Designing a minibinder for a hemerythrin-like protein

An arginine stands out on one helix of the target, a hemerythrin-like domain-containing protein from Actinomycetes. A second arginine sits beside it, with leucines and acidic residues nearby. The binder is a helical minibinder of 94 residues. All structures and binding effects described here, however plausible, are computed rather than measured.

Target sequence: MITDDDLTGVRTVHAGLRAEFGRLADVFAQPRDPAHADLLEEQLALVLALLHDHHRHEDDHLWPLLLGGVPSSKAELDELEVEHGELDPLIAAVADSTRPRDERALALAELQLFLRRHVDHEERVAFPLMLRVLTPEHLAADRRKAVADFRRHGVALVFGWLASCLDDDLLAKSMAEQPLLVRVLFRLFWWPSYQRRFRELYGTAATVPASALSGAR

Starting binder: MSEEAQQLIKEIKELLNAIPGINPDKKAEAFRILDKIGAGEANIADLIQFAITIDQIQLQLLEDKGSLSPETKAYLKQIYKKFRKLGRIALRAQ

Backbone model:
């Protein structure tokens, strides 16, 4: 069976999504200029797509595995799936560029608060089930599928975003698992590009490691 | 504010009054913001603060009781849904 240390990846993605929606909620209402507004829209579209892929993966693949292993978990897993659907009106309001920006900003603030509660609830329910049910083989297959889904949004951008969710130790470990070409491209191009993008979005004072975001906000 | 907005405010207040165990200071803050909306004086920061206050109420209830009853969950869902509509009306009235 997997151990609690094996859940670090999921915790990191959860913390990264929470942090990204929080940062966007802080700055979305008042862009500095049209180029900043465009970049905020691009980042919003990215993180909404990643959130969608994450929840769809849970509903379509992960929750069924947990239910199969612990049938008595049905009511709790159904509640998590219902919460994924309850995000839809907020996501739609945020994504609708025909709405006034302040309406979208209010919806984004509501979305990030809902997401924080949802992630906390999900970790309370699903993590104990994963420890009881998942094998290392299940986790490896789940990771491959999730990475494949994310890569559709652009390899350079997704590697940059995932790296921004990791502390230095986890980043080094994750990159050591990659082919040499990927490590070179990441170090020389993808990561510096993403760090510039991040500063353009949020300035230099933003961001903390994912571990510092645990339980925060 | 419009008759629709005033009705939503009344309904949200009724839902908040129906939930037992809300911290009195947080409930008072929620009502203060609803009154500000009803007076046509709330800006986007006030509306965001209302969402934060309801989230804090939900966290306080969960922390105090360990879980939320089905009735409390239903009331909170209604509050969130009605506020989503009220917030749009309030912003458009500016």

That arginine is the target's Arg117, which initially meets the binder's Asp55 and Gln58 from helix 3 and Tyr80 from helix 4. Below, mutations are always in the binder, and three-letter names denote target residues unless assigned to the binder. Each step builds on the best design so far and is compared with it.

What happens on mutating lysine 73 to asparagine and leucine 91 to phenylalanine? Predicted affinity falls sharply, and both are dropped. On helix 4, the lysine forms a salt bridge with Glu79, while the leucine rests against Asp102, Glu103 and Leu106. Lost charge or crowding could be responsible, but the variant cannot be placed reliably on the target.

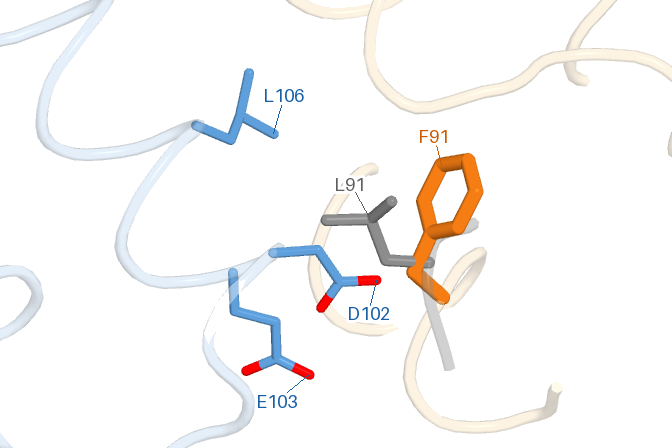
Leucine 91 to phenylalanine, overlaid on the earlier pose, with the old side chain gray, the new one orange and target Asp102, Glu103 and Leu106 blue. Here and below, any dashes link polar atoms that lie close in one sampled model; the text counts only contacts that most of the models share.

How does the binder fare with aspartate 55 to tyrosine, leucine 59 to glutamate, phenylalanine 83 to tyrosine and arginine 84 to lysine? It ranks far worse, so the start stands. The aspartate pairs with Arg116 and Arg117, the leucine grazes Arg116, the phenylalanine meets Glu110 and the arginine lies against Leu90. With no dependable model of the new complex, the cause remains open.

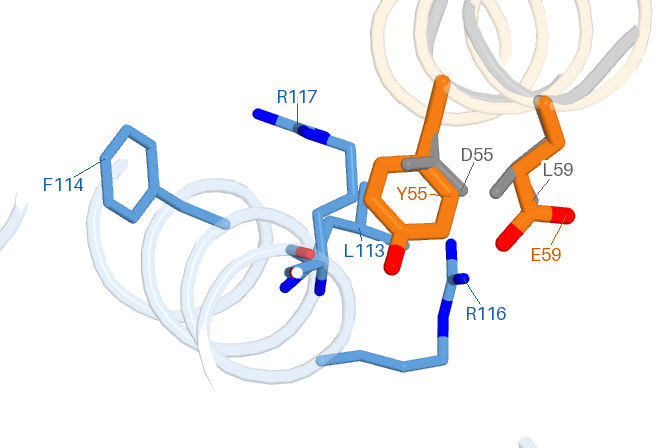
Aspartate 55 to tyrosine and leucine 59 to glutamate, overlaid near target Leu113, Arg116 and Arg117.

What about arginine 84 to leucine with leucine 91 to valine? The pair is predicted to be very damaging and is discarded. Both helix 4 side chains get shorter and may no longer reach Leu90 and Leu106, respectively, although their new contacts are uncertain.

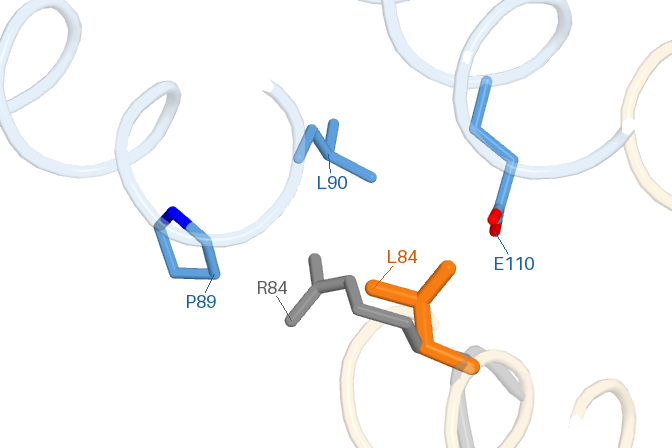
Arginine 84 to leucine, overlaid near target Pro89, Leu90 and Glu110.

What follows from isoleucine 44 to leucine and aspartate 55 to asparagine? This step is expected to reduce affinity greatly and is not kept. The isoleucine touches Asp102. Asparagine resembles aspartate in shape but lacks its charge, so lost salt bridges to Arg116 and Arg117 are a plausible cause, with no trustworthy structure to confirm it.

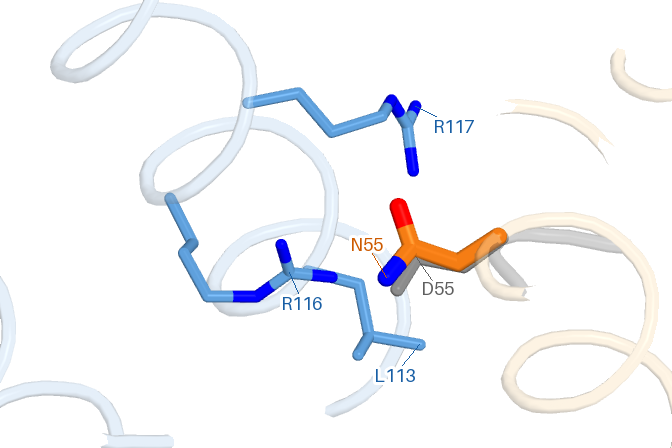
Aspartate 55 to asparagine, overlaid near target Leu113, Arg116 and Arg117.

How do aspartate 55 to threonine, leucine 59 to aspartate, lysine 73 to tyrosine and arginine 84 to isoleucine perform together? Predicted affinity falls steeply, and the start is retained. The variant's placement is unresolved, but it gives up the side chains that bridge to Glu79, Arg116 and Arg117, which may explain the loss.

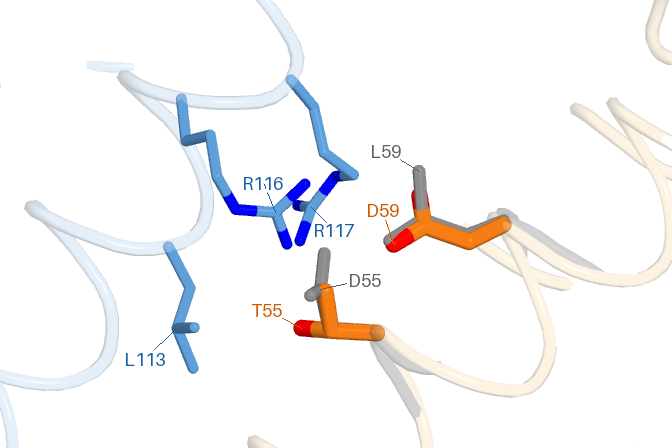
Aspartate 55 to threonine and leucine 59 to aspartate, overlaid beside target Leu113, Arg116 and Arg117.

What is the effect of leucine 59 to asparagine and glutamine 78 to glutamate? They are predicted to be harmless, ranking about level, and are not carried forward. Position 59 trades a glancing contact with Arg116 for one with Arg117, and position 78 has no lasting partner either way. Both appear peripheral.

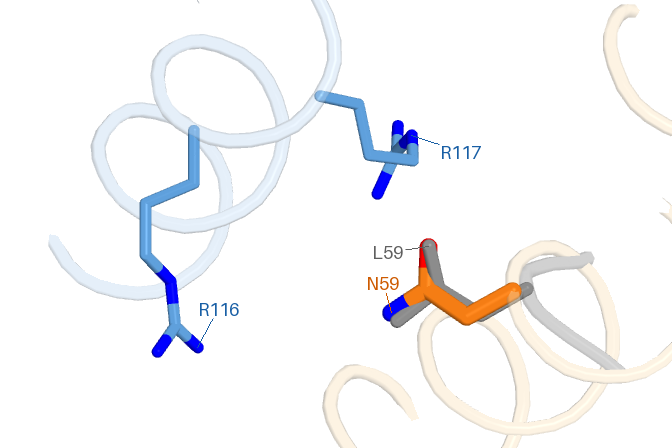
Leucine 59 to asparagine, with target Arg116 and Arg117.

Where do leucine 47 to valine, isoleucine 48 to threonine, leucine 62 to tyrosine and arginine 88 to tryptophan leave the design? It ranks much worse and is set aside. Originally, positions 47 and 48 sit against Leu106 and Ala109, position 62 skims Arg124 and position 88 lies near Arg99. Thinner hydrophobic packing or added bulk might be at fault, but no clear binding arrangement emerges.

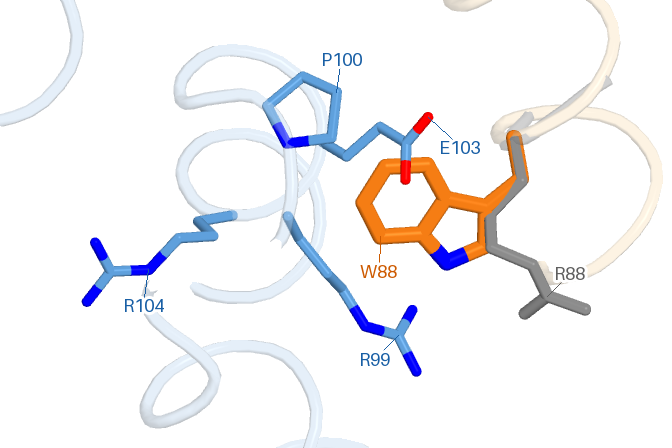
Arginine 88 to tryptophan, overlaid near target Arg99, Pro100, Glu103 and Arg104.

What comes of isoleucine 44 to leucine with arginine 88 to isoleucine? Predicted affinity rises, making this the best design so far. The leucine keeps the contact with Asp102 and also reaches Leu106. At position 88, a positive charge close to Arg99 gives way to a neutral side chain brushing Arg99 and Glu103. Better packing, less repulsion or both may contribute. The result also casts suspicion on asparagine 55 in the earlier step that shared this leucine.

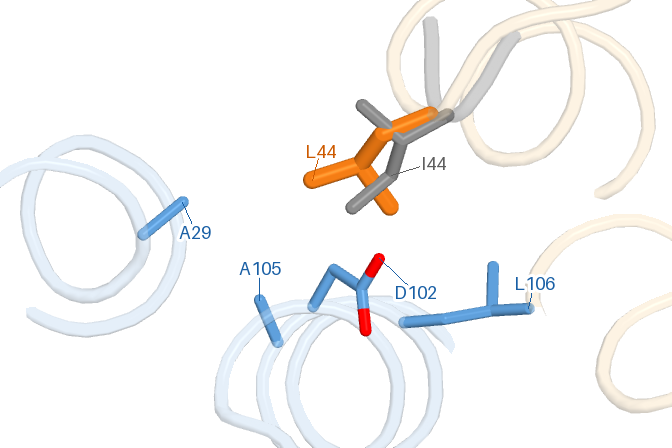
Isoleucine 44 to leucine, with target Ala29, Asp102, Ala105 and Leu106.

How does the design respond to aspartate 55 to methionine and phenylalanine 83 to asparagine? The combination is predicted to be very harmful and is dropped. Methionine lies along Leu113, Arg116 and Arg117 without the salt bridges, and asparagine retains only a trace of the ring's contact with Glu110. The binder's Ile52 settles against Leu113, apparently too little to compensate.

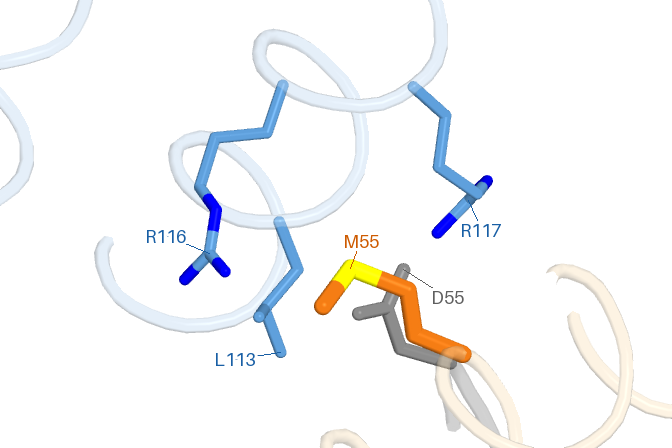
Aspartate 55 to methionine, with target Leu113, Arg116 and Arg117.

What results from isoleucine 48 to tryptophan, leucine 62 to valine, tyrosine 80 to isoleucine and glycine 87 to isoleucine? Predicted affinity falls a long way, and none is kept. Isoleucine cannot reproduce the tyrosine's hydrogen bond to Arg117, and larger residues at 48 and 87 could crowd Ala109 and Leu106. These are inferences from the old contacts, since the new ones cannot be assigned.

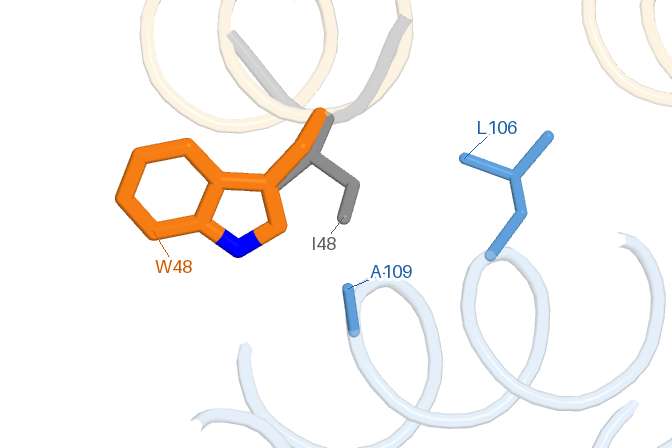
Isoleucine 48 to tryptophan, overlaid near target Leu106 and Ala109.

What of leucine 47 to phenylalanine, aspartate 55 to tyrosine, glutamine 58 to tyrosine and arginine 92 to tyrosine? The variant ranks far worse and is rejected. Aromatic rings replace the leucine facing Leu106 and the polar partners of Arg116, Arg117 and Glu103. So much bulk may not fit, though the modelled complex is too uncertain to tell.

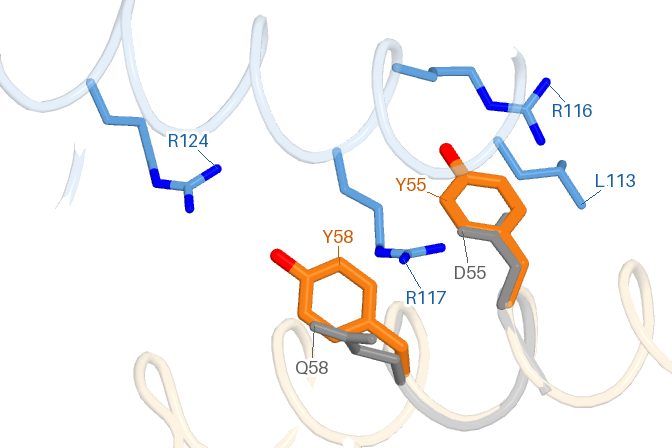
Aspartate 55 to tyrosine and glutamine 58 to tyrosine, overlaid near target Leu113, Arg116, Arg117 and Arg124.

How do leucine 47 to histidine and aspartate 55 to asparagine turn out? They are expected to reduce affinity severely and are left behind. No reliable fit is found, perhaps because a polar ring suits Leu106 poorly and a neutral amide cannot form salt bridges with the target's arginines.

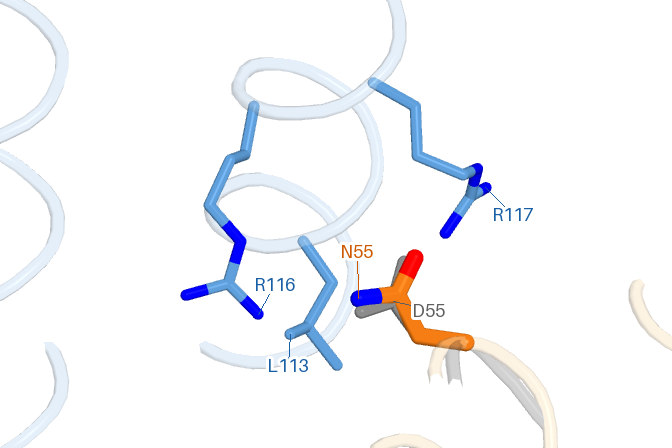
Aspartate 55 to asparagine, overlaid beside target Leu113, Arg116 and Arg117.

What happens with alanine 51 to serine, isoleucine 52 to tryptophan, aspartate 55 to tyrosine and arginine 92 to lysine? The set is predicted to be advantageous and becomes the best design so far. Where isoleucine only grazes Leu113, tryptophan presses against it and Arg217. Tyrosine gives up the salt bridges but lies against Leu113, Arg116 and Arg117, and aromatic rings generally suit both leucine and arginine. Serine, like alanine, makes only light contacts, while lysine loses the bridge to Glu103. At Glu110, the binder's Arg84 gains a salt bridge as its Phe83 loses its packing.

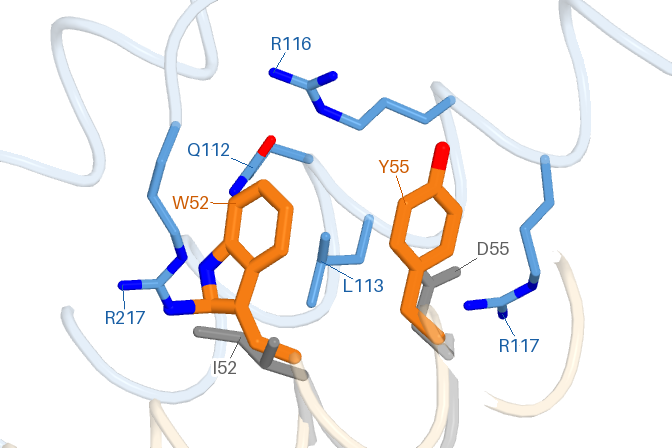
Aspartate 55 to tyrosine and isoleucine 52 to tryptophan, with target Leu113, Arg116, Arg117 and Arg217.

What does reverting tyrosine 55 to aspartate and lysine 92 to arginine do? It is predicted to be tolerated, with little change, so tyrosine and lysine stay. Salt bridges to Arg116, Arg117 and Glu103 return as the ring's packing goes. This suggests that the preceding gain owes more to positions 51 and 52, with the contacts pointing to tryptophan, though no variant separates the two.

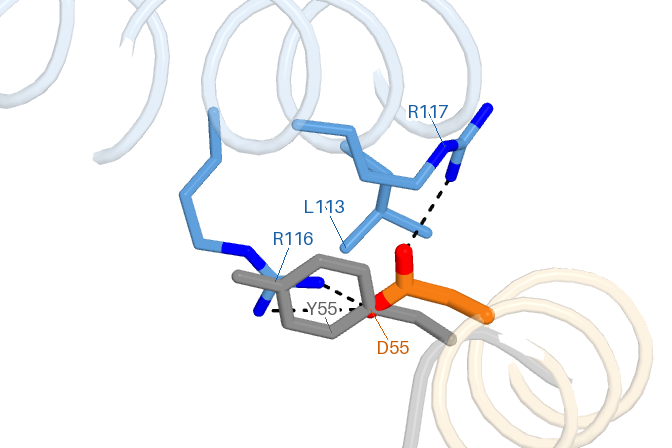
Tyrosine 55 to aspartate, with target Leu113, Arg116 and Arg117.

How does the binder take leucine 47 to glycine, glutamine 49 to glutamate, glutamine 58 to glutamate and leucine 91 to lysine? Predicted affinity falls heavily, and the mutations are discarded. Glutamine 49 has no steady partner, glutamine 58 leans on Arg117 and both leucines cover Leu106. Stripping that hydrophobic cover is a likely cause, although the variant's position is undetermined.

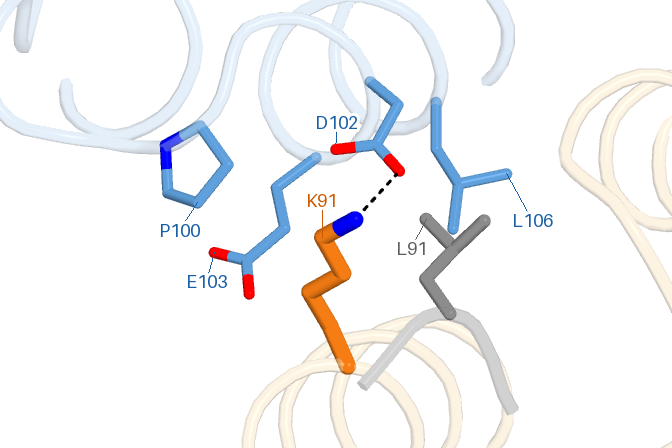
Leucine 91 to lysine, overlaid near target Asp102, Glu103 and Leu106.

The best binder overall carries Leu44, Ser51, Trp52, Tyr55, Ile88 and Lys92 as its mutations. It ranks far better than the start, and its interface is confidently predicted.

Final binder: MSEEAQQLIKEIKELLNAIPGINPDKKAEAFRILDKIGAGEANLADLIQFSWTIYQIQLQLLEDKGSLSPETKAYLKQIYKKFRKLGIIALKAQ

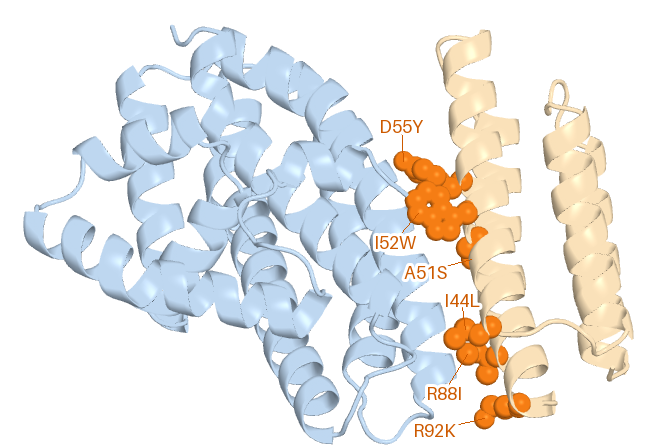
The final complex, with the target pale blue, the binder pale orange and side chains that differ from the start as orange spheres.

The predictions favor aliphatic side chains around the target's Leu106 and Ala109, supplied by the binder's Leu44, Leu47, Ile48 and Leu91, and an uncharged residue at binder position 88, near Arg99. Around the target's Leu113 and arginines, they favor the binder's Trp52, Gln58 and hydrogen-bonding Tyr80, with either tyrosine or aspartate at 55. Tyrosine there fares well only in the design that also has serine 51 and tryptophan 52. The binder's Lys77 and Arg84 supply positive charges for Glu86 and Glu110. The combinations to avoid are those that replace leucine 47 or 91, disturb isoleucine 48 or tyrosine 80, or put asparagine, threonine or methionine at 55, bearing in mind that none of these mutations is tested alone.